# Substitutions in an antibody against a dioxygenase LigA domain

A glycine in a loop between two helices offers its backbone to an antibody for hydrogen bonding. It belongs to the target, an extradiol ring-cleavage dioxygenase LigAB LigA subunit domain-containing protein from Bacillales. All structures and binding outcomes here are computed, not measured.

Target sequence: MNGYRINKFLFHLSQREEHQLLFLQGDANLFDDYDLEPEEREAILQCSVTRLHQEGVHPLLLMHLSLIHRMDIRELYRQGI

Starting antibody Fv: VH: EVQLVESGGGLIQPGGSLRLSCVVSGFYIIIIDMSWIRQAPGKGLEWVSVIESQGTTKYADSVKGRFTISRDSSQNTLYLQMNSLRAEDTAVYYCARLTGGRPAWGQGTLVTVSS VL: DIQMTQSPSPLSASVGDRVTITCQASQDISNYLNWYQQKPGKAPKLLIHDATSLQAGVPSRFSGSGSGTDFTFTISSLQPEDIATYYCQQSYDSRATFGGGTKVEIK

Numbering is sequential along each chain, with no antibody scheme. Initially, heavy CDR-H1 lies along that loop. Heavy Gly26 and Tyr28 pair backbones with target Ala28 and Gly26, respectively, while light Ser30, Tyr32 and Tyr92 engage a helix bearing target Arg74 and Arg78. This is the first working design, replaced only when a mutant improves on it.

## Heavy Phe27 to Asn

Problem: What is the likely effect of heavy Phe27 to Asn?

Solution: A large predicted loss in binding. The CDR-H1 phenylalanine rests against target Gly26, and with small, polar asparagine the antibody has no reliable placement.

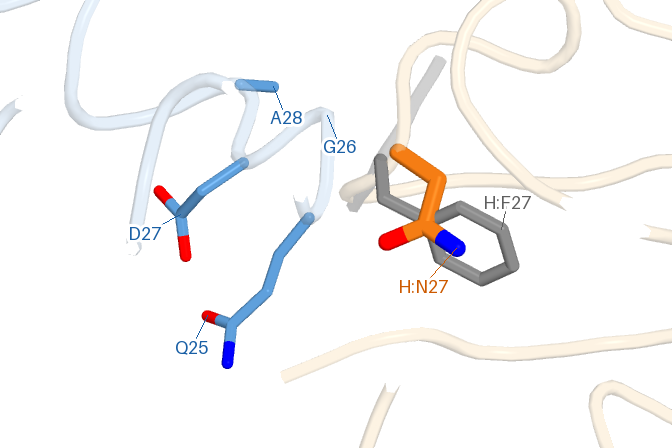
Heavy Phe27 (gray) to Asn (orange), overlaid on the earlier pose, with target Gln25 through Ala28 (blue). The close-ups each come from a single predicted structure, whose polar contacts are dashed; the discussion ignores those that don't recur across predictions.

## Heavy Ile31 to Leu

Problem: What happens to affinity with heavy Ile31 to Leu?

Solution: Predicted affinity falls. Leucine keeps this CDR-H1 position's hydrophobic contacts with target Phe23 and Leu45 and adds Gly26, but light Ser30 loses its hydrogen bond to target Arg78. The different branching may shift how the antibody sits.

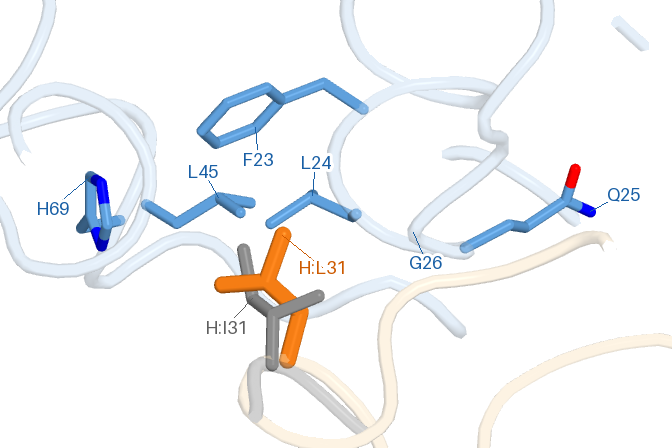
Heavy Ile31 to Leu, with target Phe23, Gly26, Leu45 and His69.

## Heavy Gly100 to Gln

Problem: Should I welcome or worry about heavy Gly100 to Gln?

Solution: Neither, as predicted binding is about the same. The CDR-H3 glycine only grazes target Leu24, Gln25 and Ile73. Glutamine packs against Ile73, but heavy Arg102 loses its backbone hydrogen bond to target Tyr77, possibly an even trade.

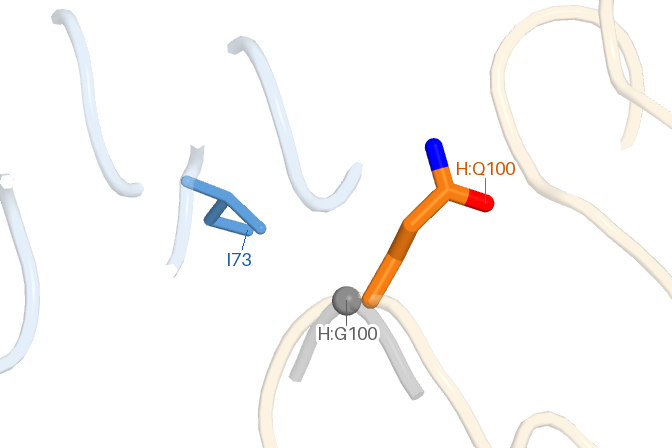
Heavy Gly100 to Gln, with target Ile73.

## Heavy Phe27 to Val

Problem: Does heavy Phe27 to Val give a better, worse or equivalent binder?

Solution: A far worse one, by prediction. Without the ring against target Gly26, no dependable complex emerges. Valine is nonpolar too, so hydrophobicity alone seems insufficient here.

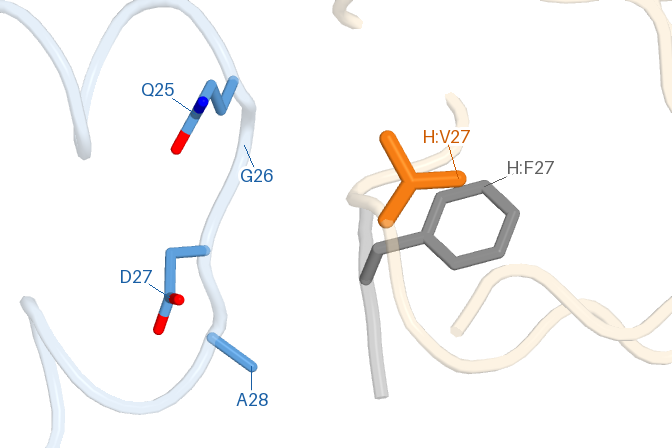
Heavy Phe27 to Val, with target Gln25 through Ala28.

## Heavy Ile32 to Gly

Problem: What is heavy Ile32 to Gly likely to do?

Solution: Binding is expected to drop sharply. This CDR-H1 isoleucine leans on target Gln25, and the mutant's pose is uncertain. Glycine removes the packing side chain and may also loosen the loop.

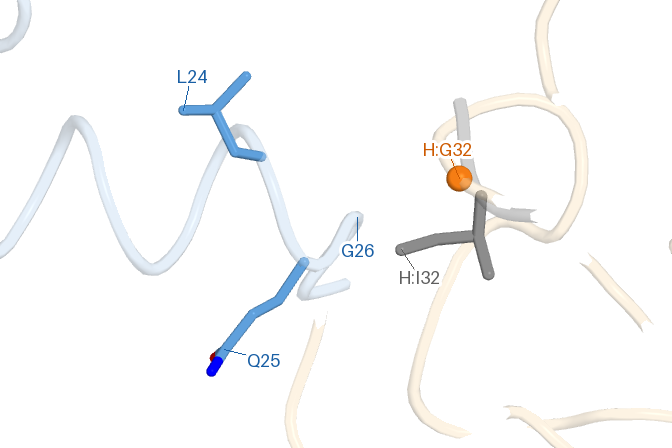
Heavy Ile32 to Gly, with target Leu24, Gln25 and Gly26.

## Heavy Tyr28 to Ile

Problem: How does affinity respond to heavy Tyr28 to Ile?

Solution: Computed affinity falls steeply. Besides pairing backbones with target Gly26, tyrosine packs against target Ala28, Phe31 and Leu45 and hydrogen-bonds to Arg41. Isoleucine has neither ring nor hydroxyl, which probably explains why the mutant cannot be placed with confidence.

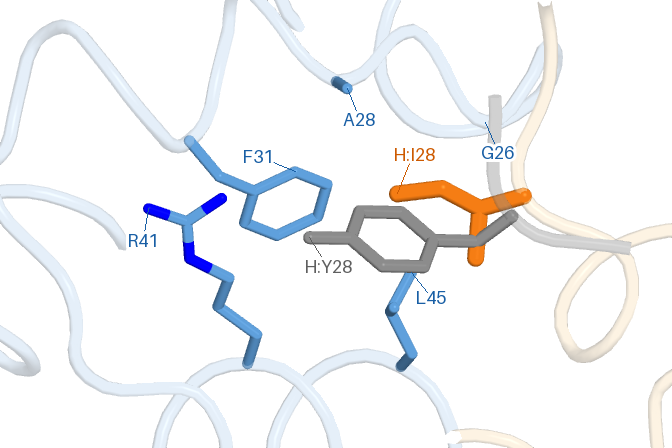
Heavy Tyr28 to Ile, with target Gly26, Ala28, Phe31, Arg41 and Leu45.

## Heavy Phe27 to Tyr

Problem: Is heavy Phe27 to Tyr cause for hope or concern?

Solution: It seems to leave predicted binding alone, so phenylalanine stays. Tyrosine covers target Gly26 just as phenylalanine does. Set beside asparagine and valine, this suggests that a flat aromatic ring suits the backbone a glycine leaves exposed.

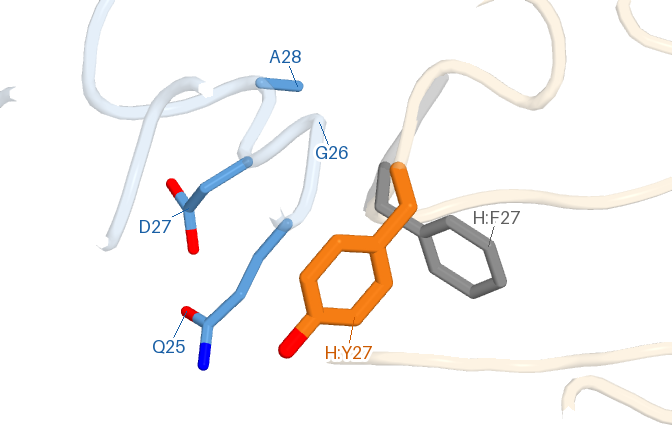
Heavy Phe27 to Tyr, with target Gln25 through Ala28.

## Heavy Gly100 to Tyr

Problem: Evaluate heavy Gly100 to Tyr: better, worse or equivalent?

Solution: A far worse predicted binder. Where glycine merely brushes the target, tyrosine presses on target Arg74, and the backbone bond from heavy Arg102 to target Tyr77 disappears. The glutamine mutant loses that bond harmlessly, so a likelier cause is the ring crowding an arginine that the light chain already engages.

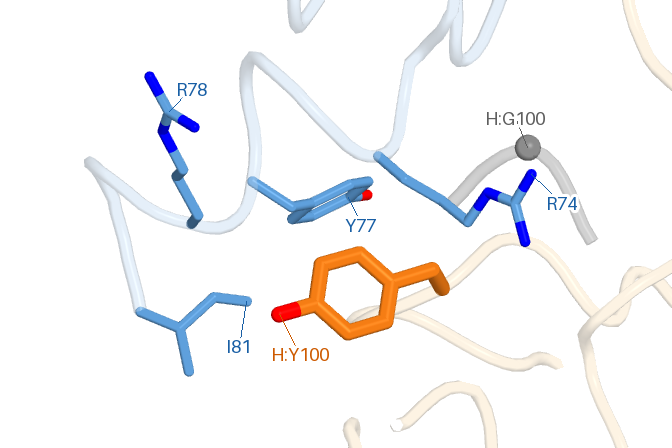
Heavy Gly100 to Tyr, the old binder overlaid on the new pose, with target Arg74, Tyr77, Arg78 and Ile81.

## Heavy Ile32 to Thr

Problem: What is the likely effect of heavy Ile32 to Thr?

Solution: A large loss in modelled binding. Isoleucine's packing against target Gln25 gives way to an uncertain pose. Threonine also branches at the beta carbon but is shorter and polar, so branching alone appears inadequate.

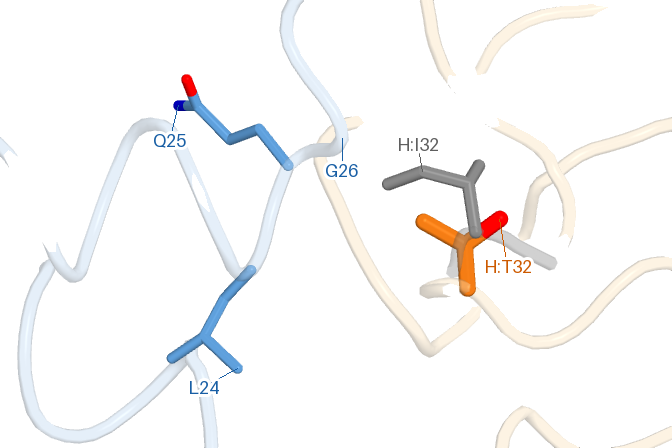
Heavy Ile32 to Thr, with target Leu24, Gln25 and Gly26.

## Heavy Ile32 to His

Problem: What happens to affinity with heavy Ile32 to His?

Solution: Predicted affinity falls a long way, and again no trustworthy pose emerges. A flat, polar imidazole is apparently a poor replacement for an aliphatic side chain beside target Gln25.

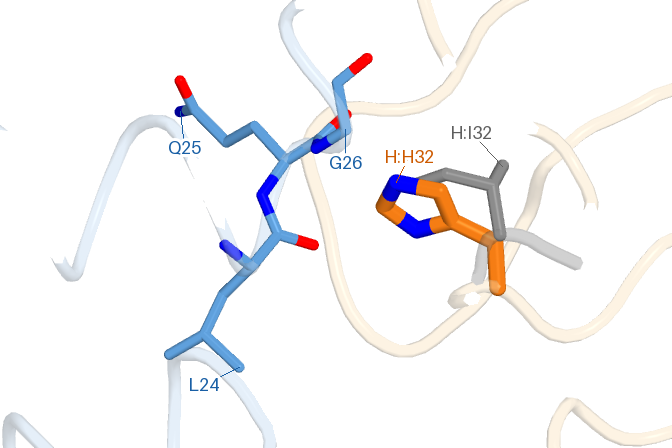
Heavy Ile32 to His, with target Leu24, Gln25 and Gly26.

## Light Ser91 to Gly

Problem: Should I welcome or worry about light Ser91 to Gly?

Solution: Neither, since computed binding hardly moves. The CDR-L3 serine only skims target Arg74, so there is probably little to lose. Glycine makes no lasting contact, and heavy Arg102 drops its backbone bond to target Tyr77. The working design is still the starting antibody.

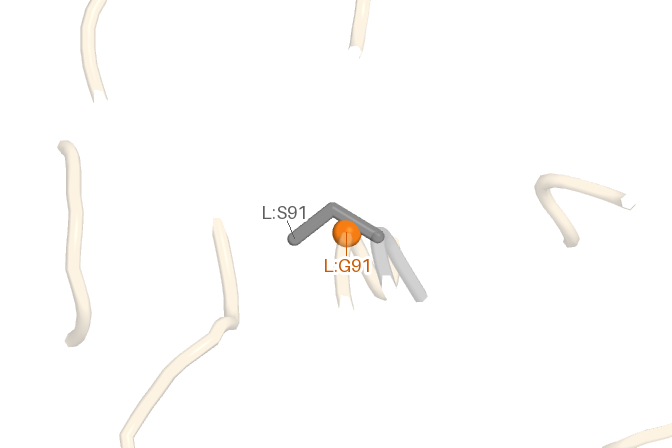
Light Ser91 to Gly, with no target residue near enough to draw.

## Heavy Ser53 to Arg

Problem: Does heavy Ser53 to Arg give a better, worse or equivalent binder?

Solution: A better predicted binder, which becomes the working design. Serine in CDR-H2 has no steady contact with the target, whereas arginine hydrogen-bonds to the backbone of target His69. Its long side chain, tipped with hydrogen-bond donors, seems to span a gap that serine cannot.

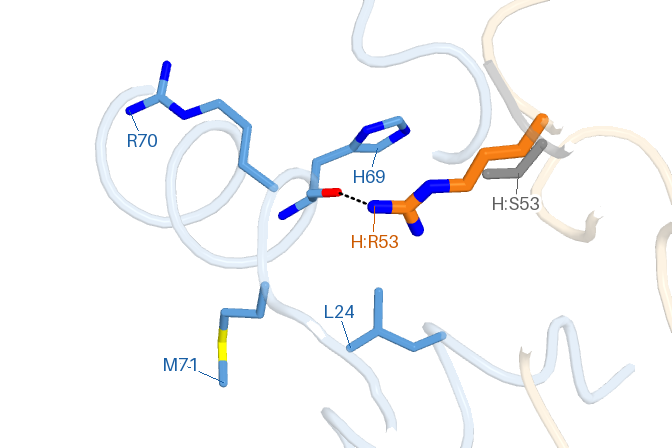
Heavy Ser53 to Arg, with target Leu24, His69, Arg70 and Met71.

## Heavy Arg97 to Phe

Problem: What is heavy Arg97 to Phe likely to do?

Solution: A loss in binding is predicted, so arginine stays. This CDR-H3 arginine lightly touches target Gln25, while phenylalanine finds no stable partner on the target. Heavy Gly100 gains a backbone bond to target Gln25 and heavy Arg102 a salt bridge to target Asp27, but light Ser91 loses the backbone bond it now makes to target Arg74. These mixed changes do not clearly explain the result.

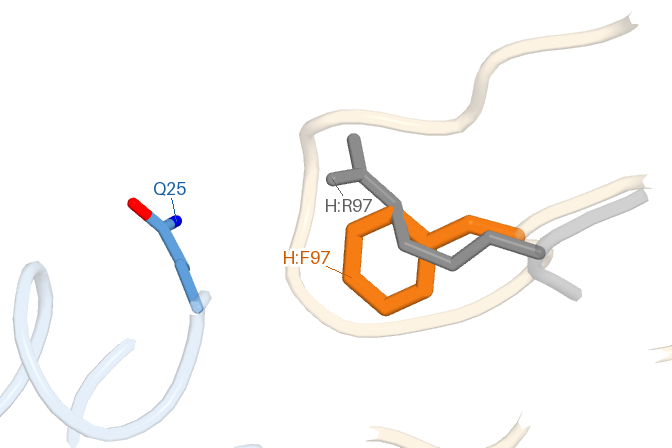
Heavy Arg97 to Phe, with target Gln25.

## Light Ser91 to Phe

Problem: How does affinity respond to light Ser91 to Phe?

Solution: Predicted affinity rises, and the substitution joins the working design. Phenylalanine keeps the backbone bond to target Arg74 and adds packing against it, plausibly because a ring suits arginine's long stem and flat tip. Heavy Arg53 also gains a further hydrogen bond to target His69.

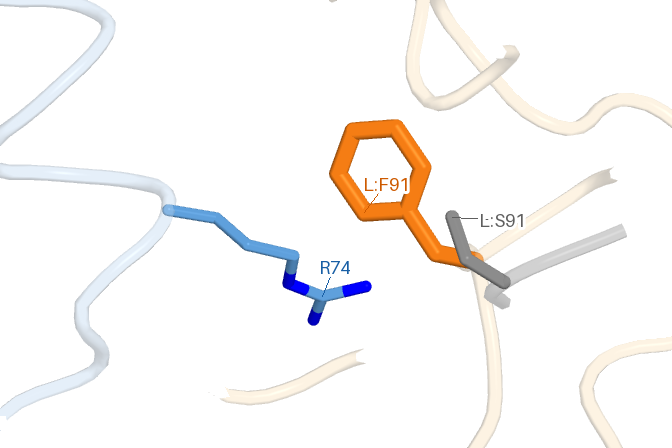
Light Ser91 to Phe, with target Arg74.

## Heavy Arg102 to Lys

Problem: Is heavy Arg102 to Lys cause for hope or concern?

Solution: Concern, as binding is predicted to worsen, so arginine stays. This CDR-H3 residue packs against target Tyr77 and makes a backbone bond to it. Lysine does neither, suggesting that charge alone is insufficient. Heavy Tyr28 gains packing with target Gly26 and Asp27, and heavy Ile30 with target Gln46, but heavy Phe27 leaves target Gly26 and heavy Arg53 loses its added bond to target His69.

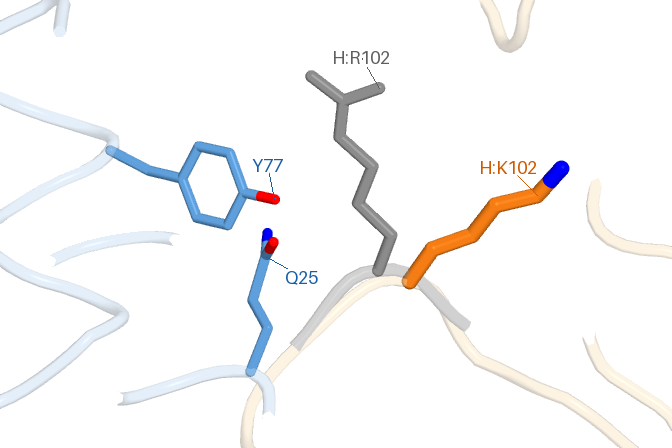
Heavy Arg102 to Lys, with target Gln25 and Tyr77.

## Heavy Ile32 to Val and heavy Gln54 to Gly

Problem: Evaluate heavy Ile32 to Val with heavy Gln54 to Gly: better, worse or equivalent?

Solution: A better predicted binder, and both substitutions are kept. Valine preserves the packing against target Gln25, while heavy position 54 in CDR-H2 has no steady target contact before or after. Heavy Arg97 gains hydrogen bonds to the backbone and side chain of target Gln25, and heavy Thr99 now packs against target Ile73. Smaller residues may let CDR-H3 settle closer, though neither substitution can be credited alone.

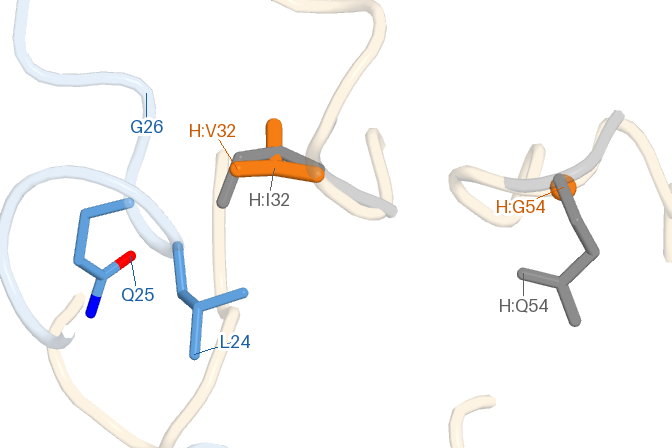
Heavy Ile32 to Val and heavy Gln54 to Gly, with target Leu24, Gln25 and Gly26.

## Heavy Arg53 to Ser and heavy Arg102 to Lys

Problem: What is the likely effect of heavy Arg53 to Ser with heavy Arg102 to Lys?

Solution: A predicted loss in binding, so neither is kept. Serine gives up the bond to the backbone of target His69. Lysine retains packing against target Tyr77, which light His49 now also touches, and adds a backbone bond to target Gln25. However, heavy Arg97 loses its bond to that glutamine's side chain, and heavy Thr99 leaves target Ile73. Both substitutions may contribute, since arginine fares better at each position in the single comparisons.

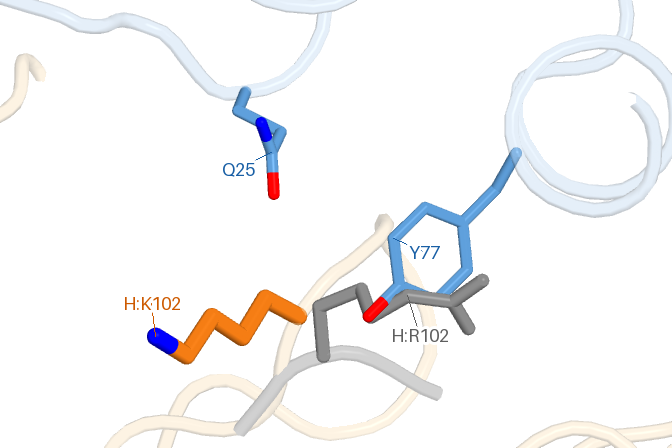
Heavy Arg102 to Lys, with target Gln25 and Tyr77.

## The resulting design

The best design carries heavy Ile32 to Val, Ser53 to Arg and Gln54 to Gly, plus light Ser91 to Phe. It is predicted to bind far better than the start, with a confidently modelled interface.

Final sequence: VH: EVQLVESGGGLIQPGGSLRLSCVVSGFYIIIVDMSWIRQAPGKGLEWVSVIERGGTTKYADSVKGRFTISRDSSQNTLYLQMNSLRAEDTAVYYCARLTGGRPAWGQGTLVTVSS VL: DIQMTQSPSPLSASVGDRVTITCQASQDISNYLNWYQQKPGKAPKLLIHDATSLQAGVPSRFSGSGSGTDFTFTISSLQPEDIATYYCQQFYDSRATFGGGTKVEIK

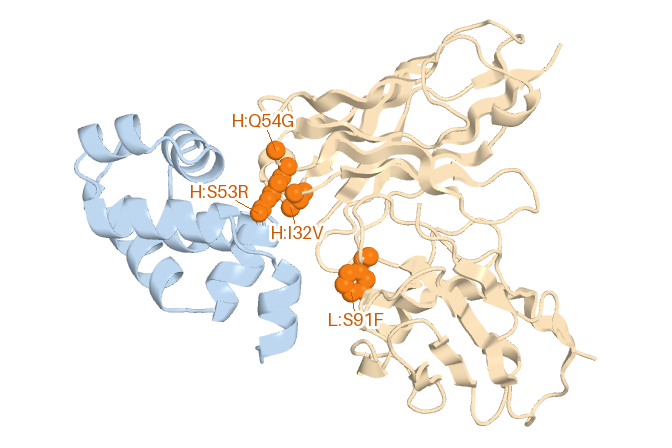
The final complex, target pale blue and binder pale orange, with side chains that differ from the start as orange spheres.

## What this target wants

Around the target's Gly26 loop, the predictions favor a CDR-H1 that pairs backbones and supplies rings: phenylalanine or tyrosine at heavy 27, and tyrosine at heavy 28, where it combines hydrophobic packing with a hydrogen bond to target Arg41. They prefer isoleucine at heavy 31 against target Phe23 and Leu45, and a nonpolar, beta-branched residue at heavy 32 against target Gln25. Heavy Arg97 and Thr99 serve that glutamine's polar groups.

Along the target's helices, they favor arginine at heavy 53 to reach the backbone of target His69, arginine at heavy 102 against target Tyr77, and phenylalanine at light 91 against target Arg74. Light Ser30, Asn31, Tyr32 and Tyr92 complete the contacts around target Arg74, Glu75 and Arg78, though no mutant tests them.

The changes to avoid most, by prediction, are removing the ring at heavy 27 or 28, placing glycine or a polar residue at heavy 32, and placing tyrosine at heavy 100. Phenylalanine at heavy 97 also costs predicted affinity, as do the seemingly conservative leucine at heavy 31 and lysine at heavy 102.